User: The target is the Vibrio UPF0231 protein DLR70_12980: MEFEFIKNTLLGEYAVRCNMEHQIVGRWLQEEIGQDLDKLNQVLVLIDKAEQSPAQEFLWTGREISLLVQGDEITVQDNALAYESEHELETDFALYDSESIAACGREDFVALLTQWQSFIQNQGRL

The starting minibinder is: PNFPERFELEQEIEVAKLRKRVAMLAEKVKKDPGSENLQKKYDHFAVKLAKYVVKLKMLQAALAAQ

Predicted starting complex, target first:
Amino acid sequence: MEFEFIKNTLLGEYAVRCNMEHQIVGRWLQEEIGQDLDKLNQVLVLIDKAEQSPAQEFLWTGREISLLVQGDEITVQDNALAYESEHELETDFALYDSESIAACGREDFVALLTQWQSFIQNQGRL
Amino acid sequence: PNFPERFELEQEIEVAKLRKRVAMLAEKVKKDPGSENLQKKYDHFAVKLAKYVVKLKMLQAALAAQ
């Protein structure tokens, strides 16, 4: 997983951009976590618990984007996927996949979160 | 590269994608007006589109002020 942290100088905001297969991961980090380091630590604790209990699924519910964590796999998904019907996933699914759901390994996801924390702390008060 | 125009261009692309998705969902809702799941999905993306259009306008205004 490749990622980039950027200051949006137009709006004075920080942005997260991931590779094409992981677009929703970057959006989740930017929009559901942002600069709230307490939420970031809650997710890290949840990931650690999932590693220790690999048969158990752990859910982190965001306002628009949620995490499903099991063992060493983190699934990031748009909450709108709960509203899918069987026929909506056909021809338009390619435009929907990486923008609506992505899977990421535990080590890559933890690296993303820890580097984001360092980035925010090094930019000073936010 | 971190060009200011990048953020506005990216937001234009996202708005265009959302407009297309909302239009397709509107047609699906019209064909199946009893589906609560289709209606909820339409409402979700319509709200998201409105938010993204507001952000696009903010980005465009910020560019014009530079």

Model: The structures and the effect of each substitution are computational predictions, not measurements.

User: Hypothetically, would K51R make this binder worse at binding the target or better?

Model: Better, by prediction. Lys51, in the binder's second helix, forms a salt bridge with the target's Glu64. Arginine keeps it and also reaches target Glu31, probably because its broad guanidinium group can span neighboring carboxylates. This design becomes the template for further substitutions.

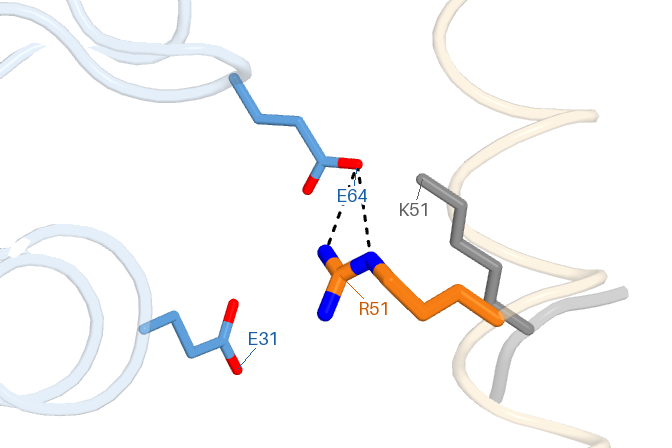
K51R beside target Glu31 and Glu64, with the old side chain gray, the new one orange and target residues blue. These views use one predicted model apiece and draw its polar contacts as dashes; only those that persist from model to model count as bonds in the text.

User: Which direction does the predicted affinity move with K17Y?

Model: Downward. Lys17, in the binder's first helix, pairs with the target's Glu99, whereas the uncharged tyrosine only grazes it. Losing that salt bridge is the likely cost, and the template keeps lysine.

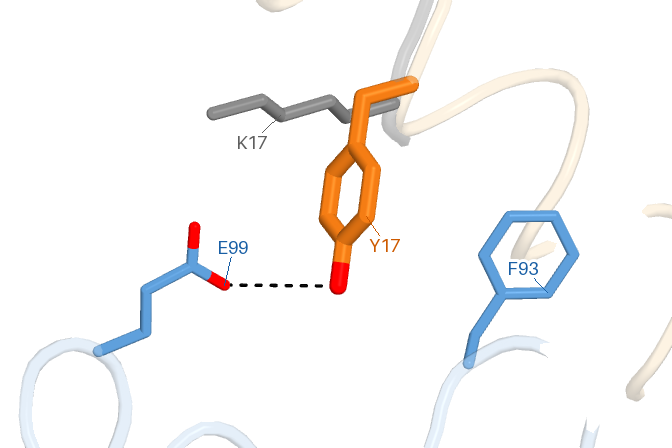
K17Y with target Phe93 and Glu99.

User: Does R6Y weaken or strengthen the modelled association with the target?

Model: It does neither. Arg6, in the binder's first helix, lies near the target's similarly charged Arg17. Tyrosine rests against that residue without the repulsion, but binder Met58 loses contact with target Leu11, among other changes. Gains and losses may cancel, and Arg6 stays.

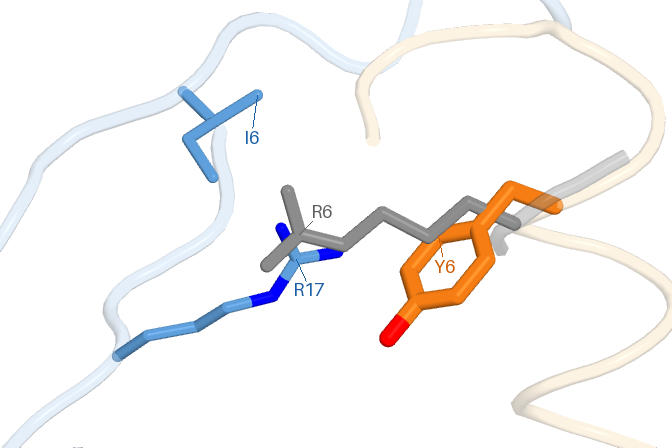
R6Y with target Ile6 and Arg17.

User: Would K41M be expected to make binding worse or better?

Model: Better. Lys41, in the binder's second helix, lies against the target's Ala80 and Tyr83, while methionine touches only Ala80. The binder also shifts: its Arg21 and Lys28 gain salt bridges to target Asp78 and Glu84, respectively, and its Glu14 gives up both a bridge to target Arg27 and an unfavorable approach to target Glu99. A nonpolar side chain may suit the surface around Ala80, though the benefit could also come from the shift. Met41 joins the template.

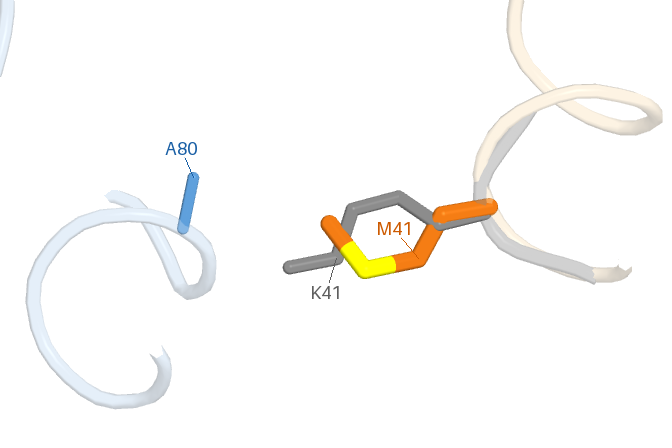
K41M near target Ala80, with the old binder laid onto the new pose.

User: Which way does the computed affinity go with F7W?

Model: Nowhere; it stays about level. Phe7, in the binder's first helix, sits against the target's strand residues Ile6 and Asn8. Tryptophan keeps those contacts and extends to target Leu10, but the larger ring brings no evident benefit. The template retains Phe7.

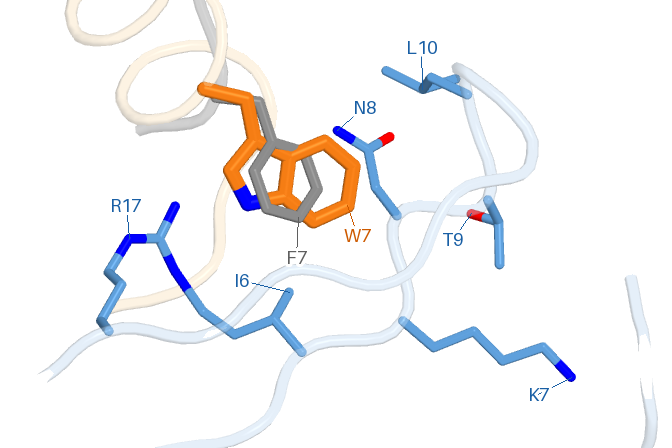
F7W with target Ile6, Lys7, Asn8, Thr9, Leu10 and Arg17.

User: Does R21K weaken or strengthen the predicted association?

Model: It weakens it. At this position in the binder's first helix, either residue bridges to the target's Asp78 and lies near its positive Arg27. The contacts do not explain the decline. Arg21 stays.

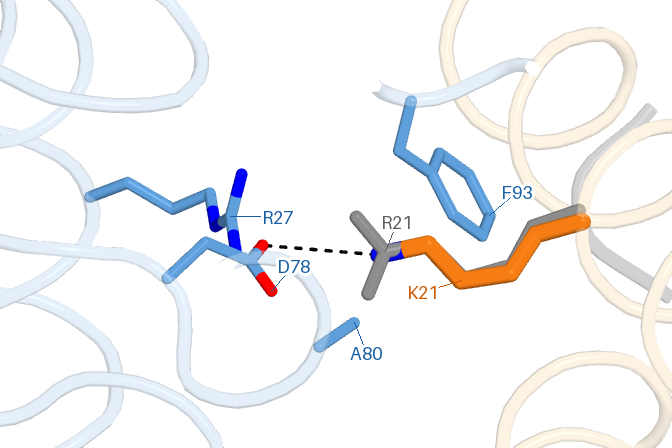
R21K with target Arg27, Asp78, Ala80 and Phe93.

User: Hypothetically, would K48R make binding worse or better?

Model: Better, in the predictions. Lys48, in the binder's second helix, bridges to the target's Glu31 and Glu64. Arginine pairs with Glu64 and Asp78 instead, still near target Arg27. The binder moves again: its Arg21 and Lys28 lose their salt bridges, while its Leu38, Lys40 and Met41 meet target Glu88, Tyr83 and Glu84, respectively. Arginine's reach seems to suit this acidic patch, and Arg48 is carried forward.

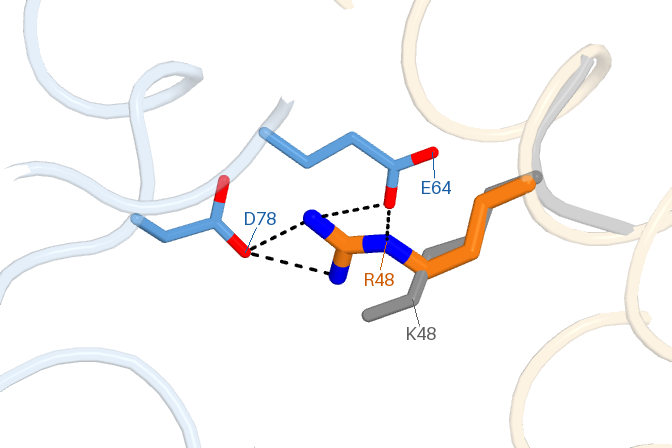
K48R near target Glu64 and Asp78, with the old binder laid onto the new pose.

User: Where does the predicted affinity move with R21E and F45A together?

Model: Sharply downward. In the template, binder Arg21 hydrogen-bonds to the backbone of target Ala94, and binder Phe45, in the second helix, covers target Ala80 and Leu95. Neither replacement holds a lasting contact, and binder Met41 loses Leu95 too. Alanine probably leaves a hydrophobic gap, and glutamate cannot donate that hydrogen bond, but their shares of the loss cannot be separated. Neither is kept.

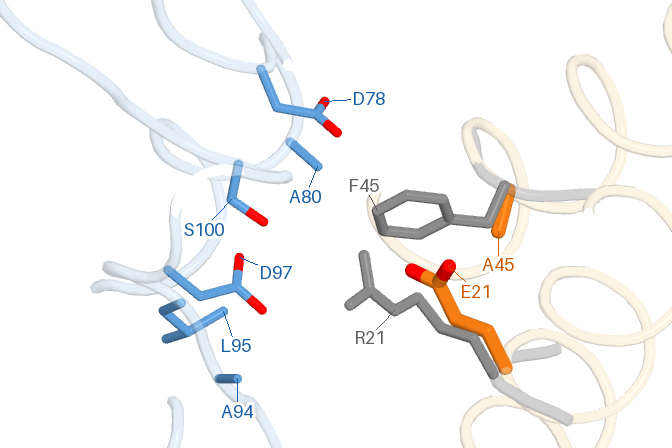
R21E and F45A with target Asp78, Ala80, Ala94, Leu95, Asp97 and Ser100.

User: Does combining R48W and L59Q weaken or strengthen the modelled association?

Model: It weakens it greatly. Binder Arg48 pairs with target Glu64 and Asp78, and binder Leu59, further along the same helix, nestles against target Leu10 and Leu11. This design cannot be placed reliably on the target, so its new contacts are unknown. Removing the charge, putting a polar group among the leucines, or both could be responsible. The template is unchanged.

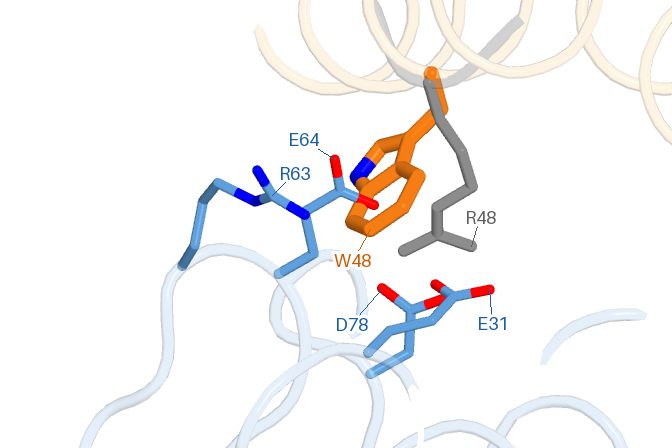
R48W near target Glu31, Arg63, Glu64 and Asp78, with the variant laid onto the earlier design's pose.

User: Would R6G make predicted binding worse or better?

Model: Worse. Glycine removes the binder's positive charge near target Arg17 but offers no stable contact in return. Binder Lys55 also loses touch with target Leu11, and binder Leu59 with target Leu10. Since tyrosine is tolerated here, the problem may be glycine's lack of bulk or its tendency to loosen helices. Arg6 remains.

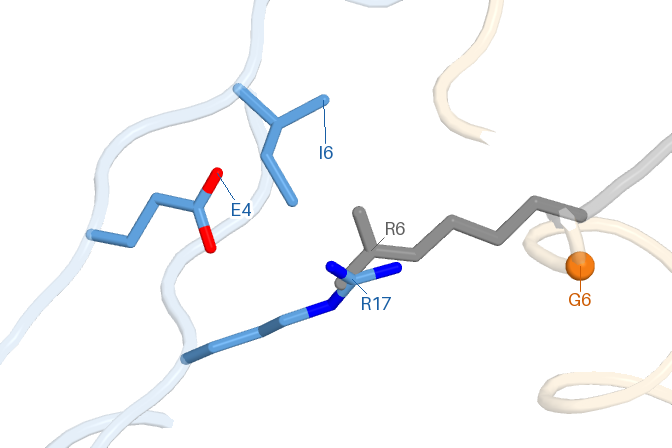
R6G with target Glu4, Ile6 and Arg17.

User: Which direction does the computed affinity take with N2L plus Q66R?

Model: Downward. Near the binder's start, Asn2 touches target Ile6, a contact that leucine gives up. At its far end, Gln66 only brushes target Leu10, while arginine settles against it and hydrogen-bonds to the backbone of target Thr9. Those gains apparently fail to cover the losses, though neither substitution can be blamed alone. Both are left out.

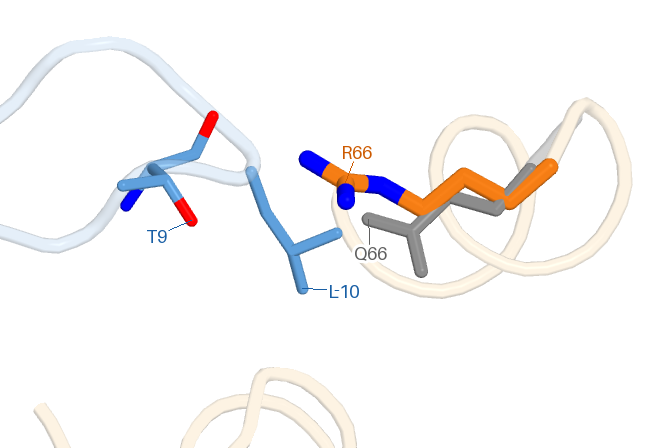
Q66R with target Thr9 and Leu10.

User: Is E8V expected to weaken or strengthen the association?

Model: Neither. Glu8, in the binder's first helix, has no regular partner on the target, and valine only skims target Leu10. The position seems peripheral, and the template stays as it is.

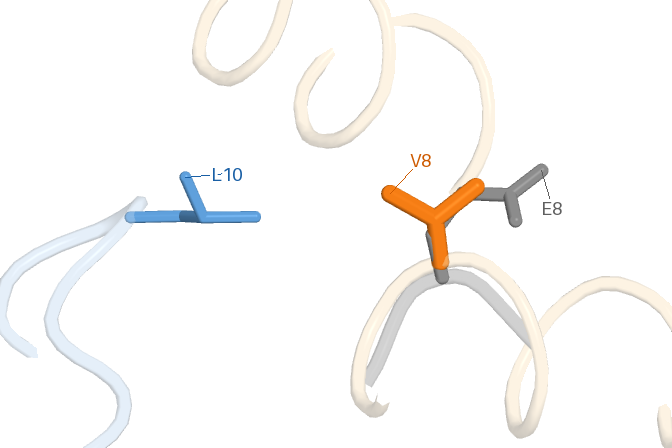
E8V with target Leu10.

User: Hypothetically, would Y52K make this binder worse at binding or better?

Model: Far worse, as modelled. Tyr52, in the binder's second helix, both lies against the target's Glu31 and hydrogen-bonds to it. Lysine forms a salt bridge there, but binder Arg51 loses its own bridge to Glu31. Binder Phe7 also leaves target Ile6 and Asn8, where binder Phe3 takes over. The ring's fit probably matters more than an added charge, which may compete with Arg51. Tyr52 stays.

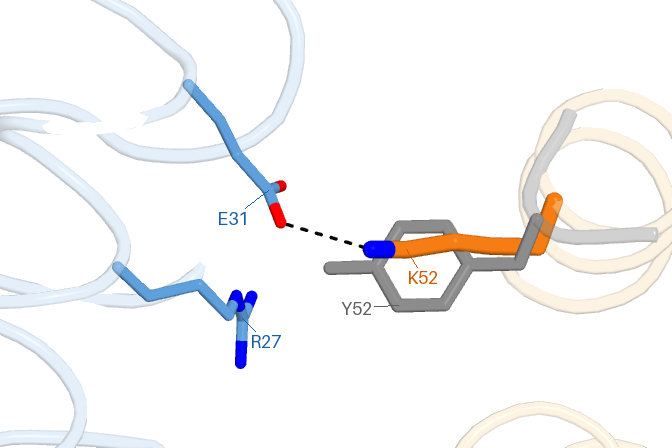
Y52K with target Arg27 and Glu31.

User: Which way does the predicted affinity move with D32N?

Model: It stays about where it is. Asp32, in the loop between the binder's helices, sits near the target's negative Glu88. Asparagine removes that like-charge pairing, and binder Ser35 gains a hydrogen bond to Glu88. These contacts between loops may be too flexible to matter much. The template keeps Asp32.

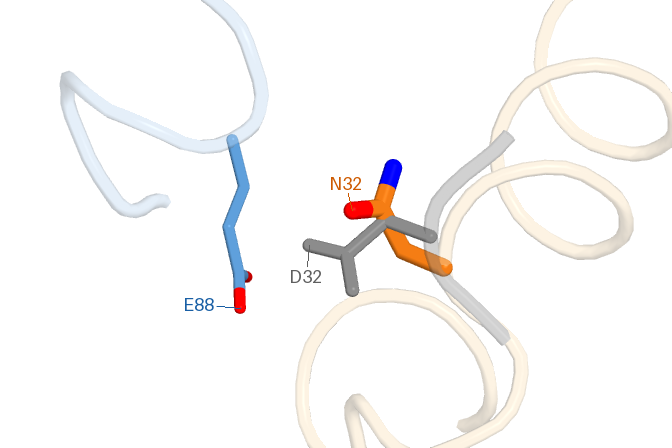
D32N with target Glu88.

User: Does S35N weaken or strengthen the computed association?

Model: It does neither. Ser35, in the same binder loop, makes only glancing contact with target Glu88, and asparagine finds no consistent partner. Binder Leu38 also parts from Glu88 at no apparent cost, suggesting that this contact contributes little. Ser35 is retained.

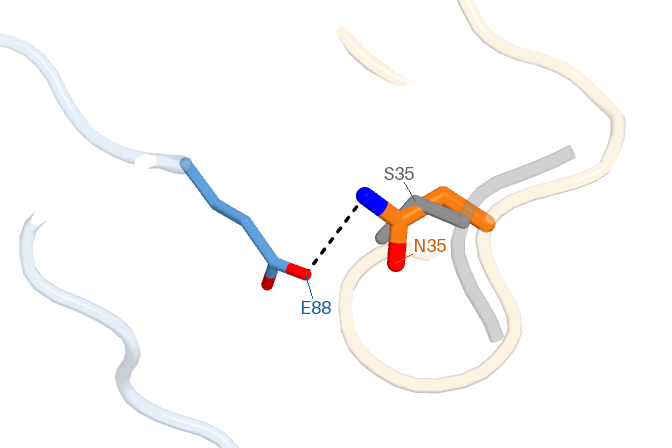
S35N with target Glu88.

User: Would F3E together with E8V make predicted binding worse or better?

Model: Better. Phe3, early in the binder's first helix, has no stable target contact in the template, whereas glutamate forms a salt bridge with target Arg17. Binder Val8 again only grazes target Leu10. The binder's Arg6, Phe7 and Gln66 also gain close contacts with target Arg17, Ala15 and Leu10, respectively. Because E8V alone makes little difference, F3E is the likelier cause. Both enter the template.

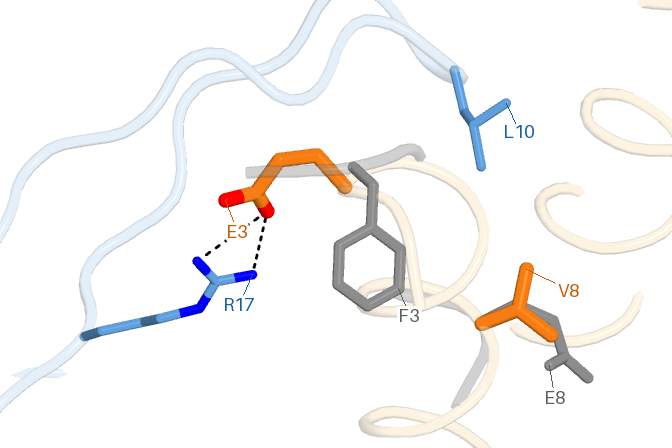
F3E and E8V with target Leu10 and Arg17.

User: Which design is best overall?

Model: The one carrying F3E, E8V, K41M, K48R and K51R. It is predicted to bind far better than the starting design, with a confidently modelled interface.

Its sequence is: PNEPERFVLEQEIEVAKLRKRVAMLAEKVKKDPGSENLQKMYDHFAVRLARYVVKLKMLQAALAAQ

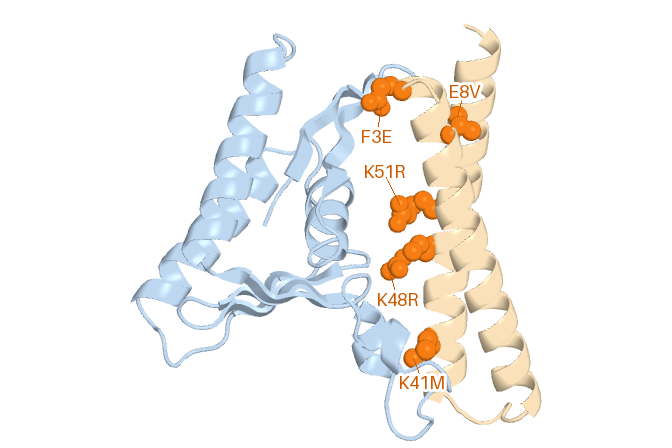
The whole final complex, with the target pale blue, the binder pale orange and side chains that differ from the start as orange spheres.

User: What does this target want from a binder?

Model: The predictions favor arginines at binder positions 48 and 51, facing the target's acidic Glu31, Glu64 and Asp78, with binder Tyr52 against Glu31. On the first helix, they favor Lys17 opposite target Glu99, arginine over lysine at 21, and probably glutamate at 3, joining binder Glu10 at target Arg17.

They also favor nonpolar side chains on the target's hydrophobic patches. Binder Met41 and Phe45 cover the area around target Ala80, Tyr83 and Leu95, binder Phe7 meets target Ile6, and binder Leu59 meets target Leu10 and Leu11. The cases for Phe45 and Leu59 rest on their contacts and on paired substitutions.

The predictions argue against glycine at binder position 6, tyrosine at 17 and lysine at 52, and against the pairs R21E with F45A, R48W with L59Q, and N2L with Q66R. An added contact is no guarantee of better predicted binding, especially when it displaces an existing one.